Student: The target is a cystatin domain of mouse alpha-2-HS-glycoprotein, or fetuin-A: KLCPRCPLLTPFNDTNVVHTVNTALAAFNTQNNGTYFKLVEISRAQNVPLPVSTLVEFVIAATDCTAKEVTDPAKCNLLAEKQHGFCKANLMHNLGGEEVSVACKLF

The starting design is an 81-residue minibinder: SDEEELEEMKEYVRNLREQVKKHPHEPKKRRGKIMAMKNNAISNLKEQIDEFKGSDLEKEYKELYEETKELFGIILRRIDQ

A model of the two together, with the target as the first chain:
Amino acid sequence: KLCPRCPLLTPFNDTNVVHTVNTALAAFNTQNNGTYFKLVEISRAQNVPLPVSTLVEFVIAATDCTAKEVTDPAKCNLLAEKQHGFCKANLMHNLGGEEVSVACKLF
Amino acid sequence: SDEEELEEMKEYVRNLREQVKKHPHEPKKRRGKIMAMKNNAISNLKEQIDEFKGSDLEKEYKELYEETKELFGIILRRIDQ
Repeated sequence: KLCPRCPLLTPFNDTNVVHTVNTALAAFNTQNNGTYFKLVEISRAQNVPLPVSTLVEFVIAATDCTAKEVTDPAKCNLLAEKQHGFCKANLMHNLGGEEVSVACKLF
Repeated sequence: SDEEELEEMKEYVRNLREQVKKHPHEPKKRRGKIMAMKNNAISNLKEQIDEFKGSDLEKEYKELYEETKELFGIILRRIDQ
């Protein structure tokens, strides 16, 4: 007997996974009224069939940009010796829209 | 257990019913996402109906299936009008 609502390990290039990471990182950068962080890598991804949602864990790193001033993220450079973060996020698909929650620990 | 899984599905449908009340209108651009939510729920319910064919649980899952179809039907008709 299968578990119809259990999370399923999902490839990192999955459309829902990429969307979830991008949405979560944008949310963190908006809340984190300081250094602009970029994605380093995704470490875990799971699609949840019911309720429809996506769980991700990913690594971020500080850039030479500030979140309020960034206009072209492509021009922000990762700072190899600077602050890193590990994030867990959940994007839930509800009537009325998507809800994202993100929590990052910075090191 | 089979009963715990049924109760979880009942909770899902109850939540969906409440969301339909709270969010009576969805923009047309979300139609694809709403269809995906419907297809996931319906597919899972169909699998449970097949799994429990001939048992008391079959009736329970059929009722949830019909209600879930009705709830998504309400939302999709509103989008399409």

How does it sit?

Tutor: Every structure here is a computer model, and every effect on binding is predicted from those models rather than measured. The binder's three helices mainly meet target loops. Its Gln19, Val20, His23, Glu26 and Ile75 surround target Leu95, while its Met9, Tyr12, Asn40 and Asn44 cover the target stretch from Leu50 to Val52. Binder Glu8 and Lys33 form salt bridges with target Arg5 and Glu98, respectively.

Student: If you changed the binder's glutamate 5 to phenylalanine, what would you anticipate?

Tutor: A predicted decline in binding. Glu5, in the first helix, hydrogen-bonds through its backbone to target Arg5. With phenylalanine, the binder has no reliable placement. A backbone bond needs no particular side chain, so the loss of negative charge near the arginine may be what matters.

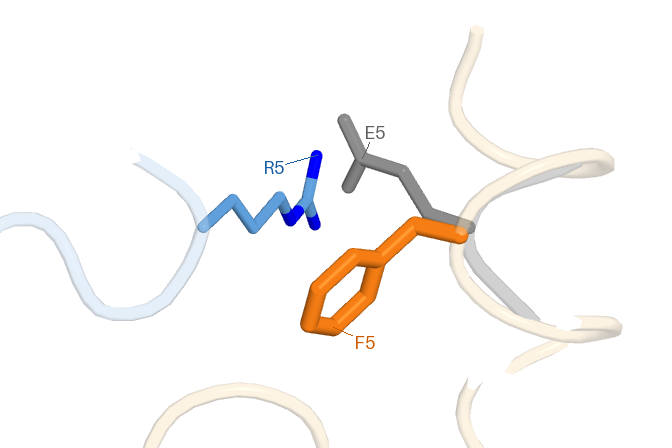
Glutamate 5 to phenylalanine near target Arg5, with the old binder laid onto the new pose, the old side chain gray, the new one orange and target residues blue. Throughout, dashed lines are the polar contacts of just the one model drawn; a bond that most other predictions lack is treated as absent in the text.

Student: Is the leucine 16 to tyrosine design a stronger binder?

Tutor: No, it is predicted to be weaker. Leu16, in the first helix, only grazes target Leu95, and the tyrosine design's position is uncertain. A larger ring with a polar hydroxyl may crowd this hydrophobic spot.

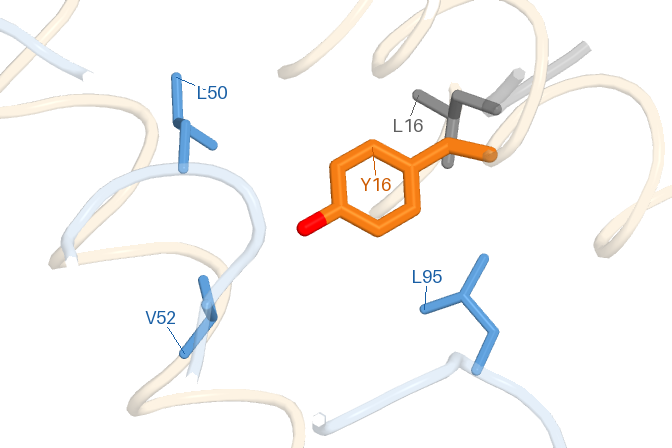
Leucine 16 to tyrosine, with target Leu50, Val52 and Leu95.

Student: What does lysine 33 to aspartate do for target engagement?

Tutor: It is expected to weaken it. Lys33, in the second helix, pairs with target Glu98. The new model is too uncertain to read, but aspartate would plausibly replace attraction with repulsion.

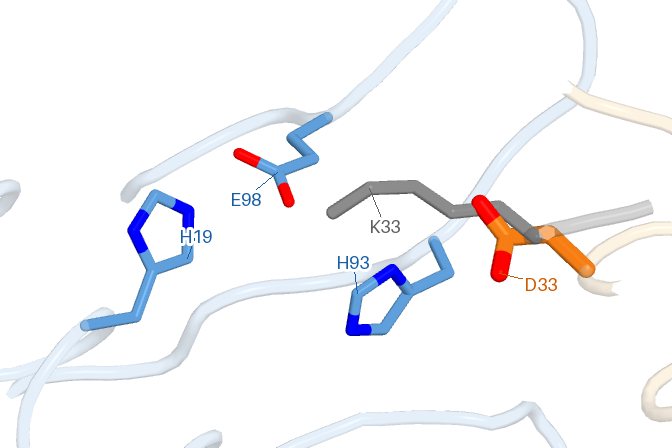
Lysine 33 to aspartate, with target His19, His93 and Glu98.

Student: What would you expect from asparagine 40 to leucine?

Tutor: A decline in modelled binding. Asn40, in the second helix, rests against target Val52. Leucine seems a natural partner for valine, yet no convincing arrangement emerges, and the contacts don't say why.

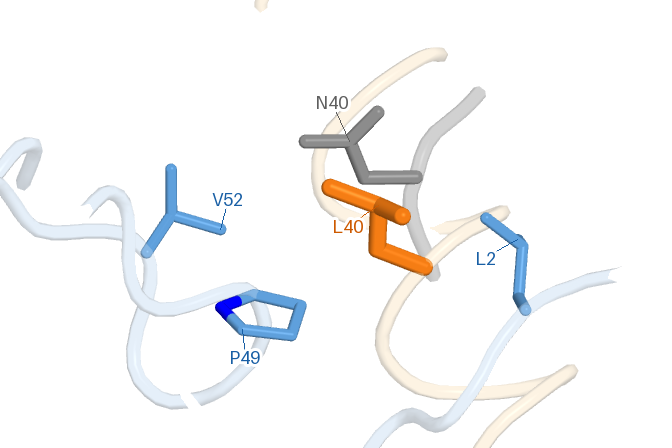
Asparagine 40 to leucine, with target Leu2, Pro49 and Val52.

Student: Does arginine 30 to threonine make a stronger binder?

Tutor: No, a weaker one by prediction. Arg30 reaches from the second helix to hydrogen-bond with the backbone of target Asn94. Threonine leaves the docking unresolved, perhaps because its short, branched side chain cannot reach that backbone.

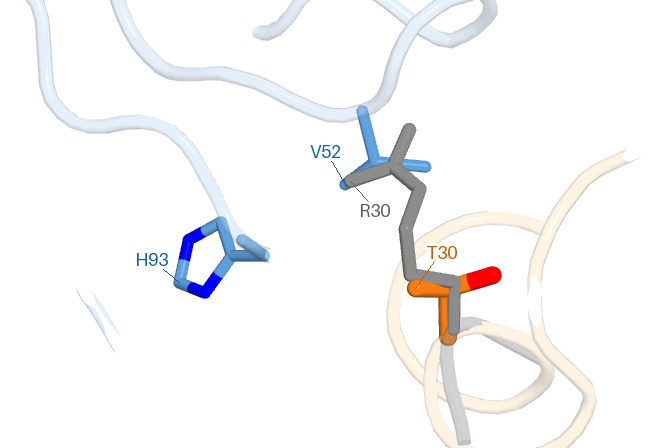
Arginine 30 to threonine near target Val52 and His93, with the old binder laid onto the new pose.

Student: Predict the consequence of asparagine 40 to valine.

Tutor: Probably no change in computed engagement. Valine keeps the contact with target Val52 and adds Leu50. Elsewhere, binder Met9 meets target Pro4 and binder His23 bonds to the target's Leu95 backbone, but binder Glu8 now touches target Arg5 without a salt bridge. These shifts may cancel. Since leucine fares worse here, shape seems to matter more than hydrophobicity. The starting design remains the current lead.

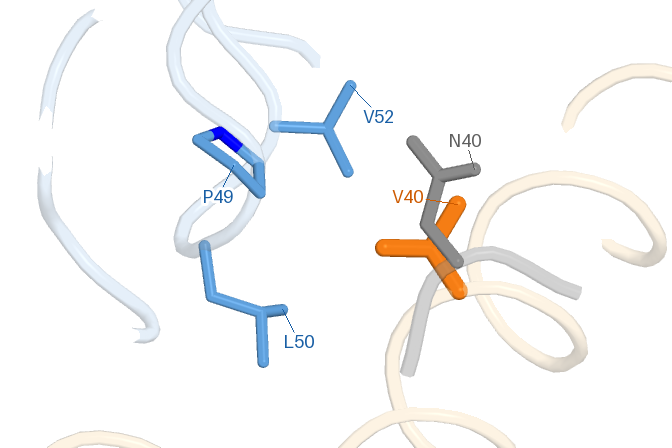
Asparagine 40 to valine, with target Pro49, Leu50 and Val52.

Student: And if you changed asparagine 44 to tyrosine?

Tutor: A predicted improvement, making this the current lead. Asn44, in the second helix, touches target Leu50, whereas tyrosine also reaches Pro4. An aromatic ring suits such nonpolar neighbours, which may explain the gain. Meanwhile, binder Asn40 leaves target Val52 to hydrogen-bond with the Pro49 backbone, and binder Lys33 trades its salt bridge for packing against target His93.

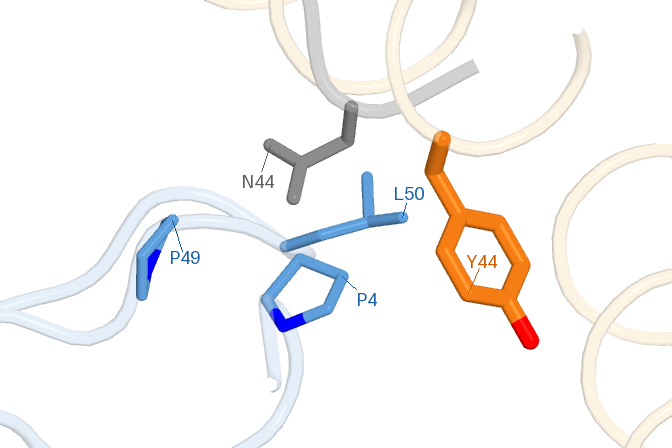
Asparagine 44 to tyrosine, with target Pro4, Pro49 and Leu50.

Student: With Tyr44 kept, does valine 20 to tryptophan bind more strongly?

Tutor: No, it is predicted to bind about as well, so valine stays. Val20, in the first helix, sits against target Leu95, which the much larger tryptophan only brushes. Binder Pro24 takes up contacts with target Leu95 and Gly96 as binder His23 loses them, suggesting that the bulk mostly rearranges the packing.

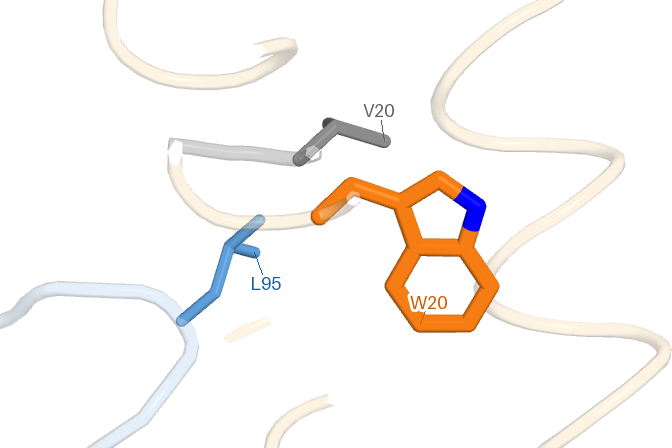
Valine 20 to tryptophan, with target Leu95.

Student: How would glutamine 19 to threonine affect engagement?

Tutor: The prediction is weaker engagement than the current lead's. Gln19, in the first helix, lies along target Asn94 and Leu95 and hydrogen-bonds to the latter's backbone. Threonine yields no dependable complex and may be too short to do both jobs.

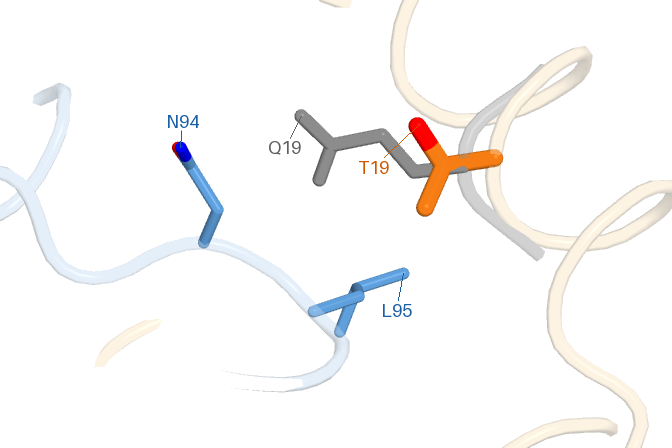
Glutamine 19 to threonine, with target Asn94 and Leu95.

Student: What do you anticipate from glutamate 26 to proline?

Tutor: An improvement in predicted binding, so Pro26 joins Tyr44 in the current lead. In the loop after the first helix, proline keeps glutamate's contact with target Leu95 but gives up its hydrogen bond to the Gly96 backbone. Binder Arg30 gains hydrogen bonds to target His93 and the backbones of Leu95 and Gly97. Proline restricts backbone motion and may hold the binder's loop in a useful shape.

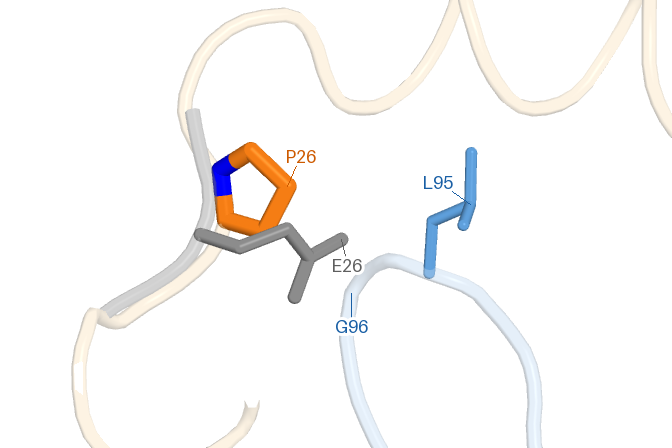
Glutamate 26 to proline, with target Leu95 and Gly96.

Student: Is the alanine 36 to glutamine design stronger?

Tutor: Yes, it is predicted to be stronger and becomes the current lead. Ala36, in the second helix, makes no consistent target contact, while glutamine reaches target Val52. Its longer side chain probably fills unused space, and its amide can tolerate exposure to water.

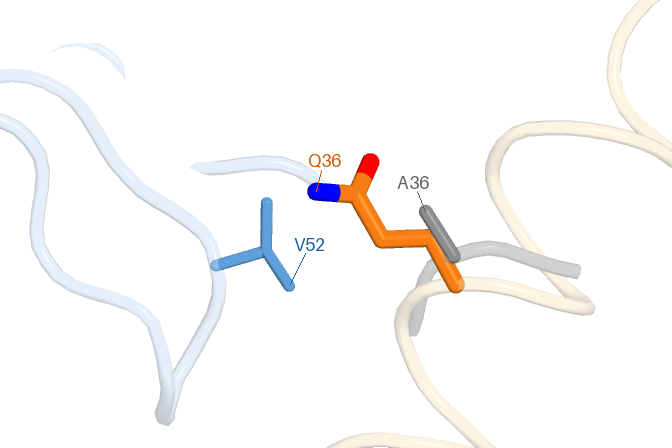
Alanine 36 to glutamine, with target Val52.

Student: Predict the effect of proline 27 to histidine.

Tutor: Probably no change in modelled engagement, so proline stays. This loop residue only skims target Gly96, and histidine finds no lasting partner. Binder Pro26 loses target Leu95 and binder Arg30 loses its bonds to target His93 and Gly97, at no evident cost.

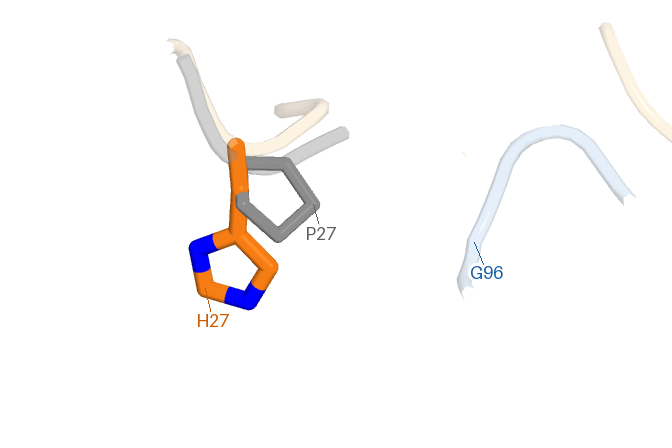
Proline 27 to histidine, with target Gly96.

Student: What if you tried phenylalanine 72 to tryptophan?

Tutor: Probably a decline, though this prediction is less certain, and the current lead stands. Phe72, in the third helix, hardly reaches target Leu95. Tryptophan presses against it, but binder Leu16 and Pro26 lose their hold on that leucine, and binder Tyr12 loses target Pro51. The larger ring may gain its contact at its neighbours' expense.

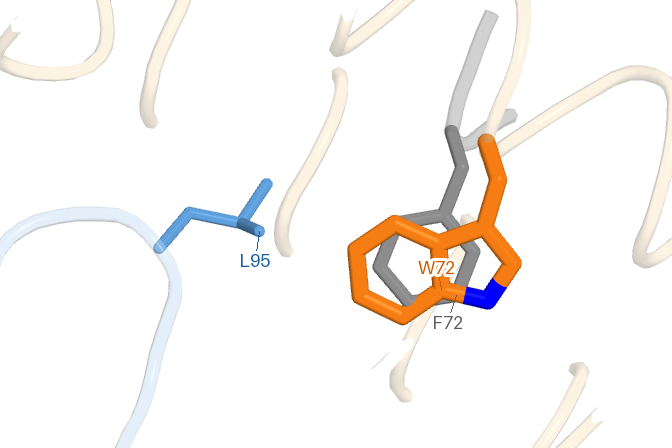
Phenylalanine 72 to tryptophan, with target Leu95.

Student: Does glutamate 51 to aspartate give a stronger binder?

Tutor: No, predicted binding is about the same, and glutamate stays. Either acid in this second-helix position forms a salt bridge with target Lys1, so the difference in length appears unimportant.

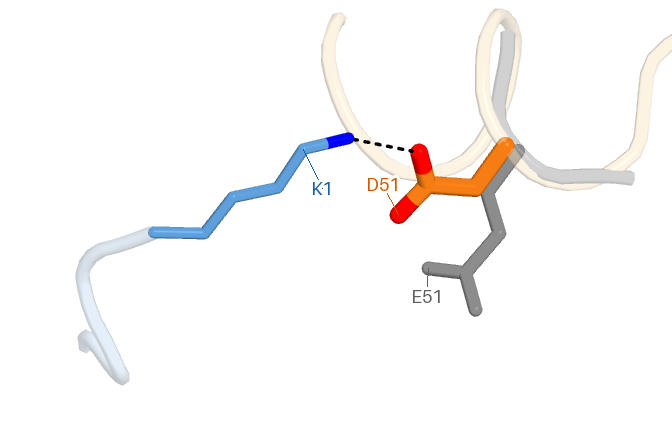
Glutamate 51 to aspartate, with target Lys1.

Student: What would proline 27 to glutamine do for engagement?

Tutor: Probably nothing, according to the models, so the current lead is unchanged. Like histidine, glutamine gives up the faint contact with target Gly96. Binder Pro26 again loses target Leu95, and binder Arg30 loses bonds to target His93 and Leu95. Those contacts seem dispensable, so they may not explain the benefit of Pro26.

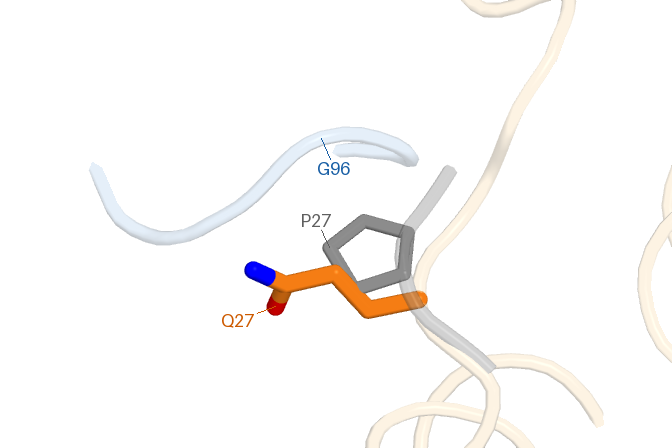
Proline 27 to glutamine, with target Gly96.

Student: What outcome would you anticipate for arginine 30 to asparagine?

Tutor: Essentially no change in predicted binding, so arginine stays. In the current lead it hydrogen-bonds to target His93 and the backbones of Asn94, Leu95 and Gly97. Asparagine bonds to the target backbone at Leu95 and Gly96, while binder Glu47 gains a bond to the backbone of target Leu2. Bonding to this loop may matter more than positive charge, although the contrast with threonine is imperfect because that change is made in the starting design.

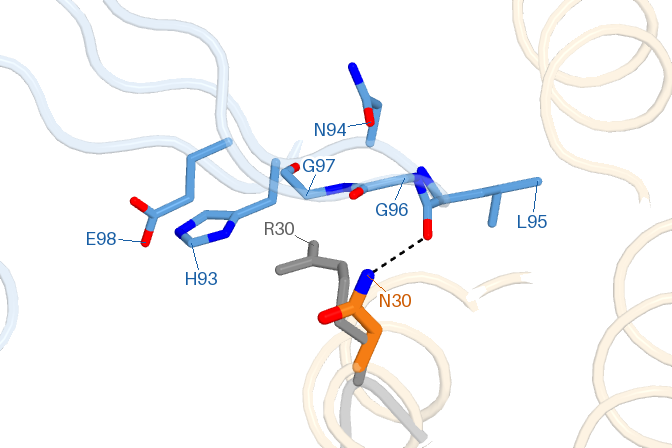
Arginine 30 to asparagine, with the target stretch from His93 to Glu98.

Student: Which design comes out best overall?

Tutor: The one combining asparagine 44 to tyrosine, glutamate 26 to proline and alanine 36 to glutamine: SDEEELEEMKEYVRNLREQVKKHPHPPKKRRGKIMQMKNNAISYLKEQIDEFKGSDLEKEYKELYEETKELFGIILRRIDQ

Its predicted binding is far better than the starting design's, and its modelled interface is moderately confident.

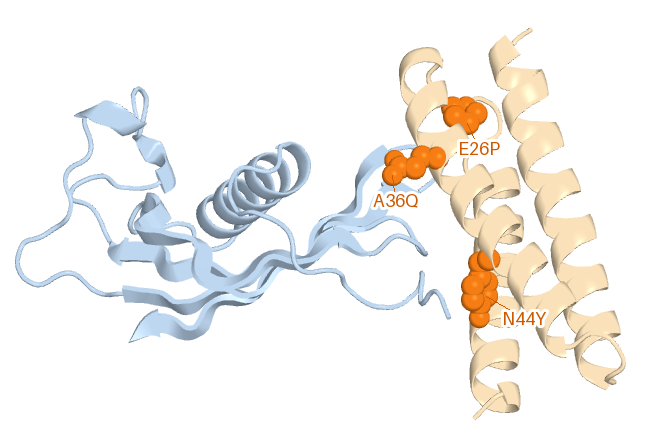
The final complex, with the target pale blue, the binder pale orange and its changed side chains, Pro26, Gln36 and Tyr44, as orange spheres.

Student: So what does this target want from a binder?

Tutor: The predictions favor a fitted, largely nonpolar pocket for target Leu95, formed by binder Leu16, Gln19, His23, Pro26, Ile34 and Ile75. They also favor hydrogen bonds to that target loop's backbone, from glutamine at binder position 19 and arginine or asparagine at 30.

Across target Pro4 and Leu50 to Val52, they favor broad packing from the binder's aromatic Tyr12 and Tyr44, flexible Met9 and Met37, and long Gln36. Acidic residues at binder positions 8 and 51 complement target Arg5 and Lys1.

In the binder, they argue against threonine at 19 or 30, phenylalanine at 5, aspartate at 33 and leucine at 40. Extra bulk around target Leu95 brings no predicted reward either: tyrosine at binder position 16 is worse, tryptophan at 72 is probably worse, and tryptophan at 20 adds nothing.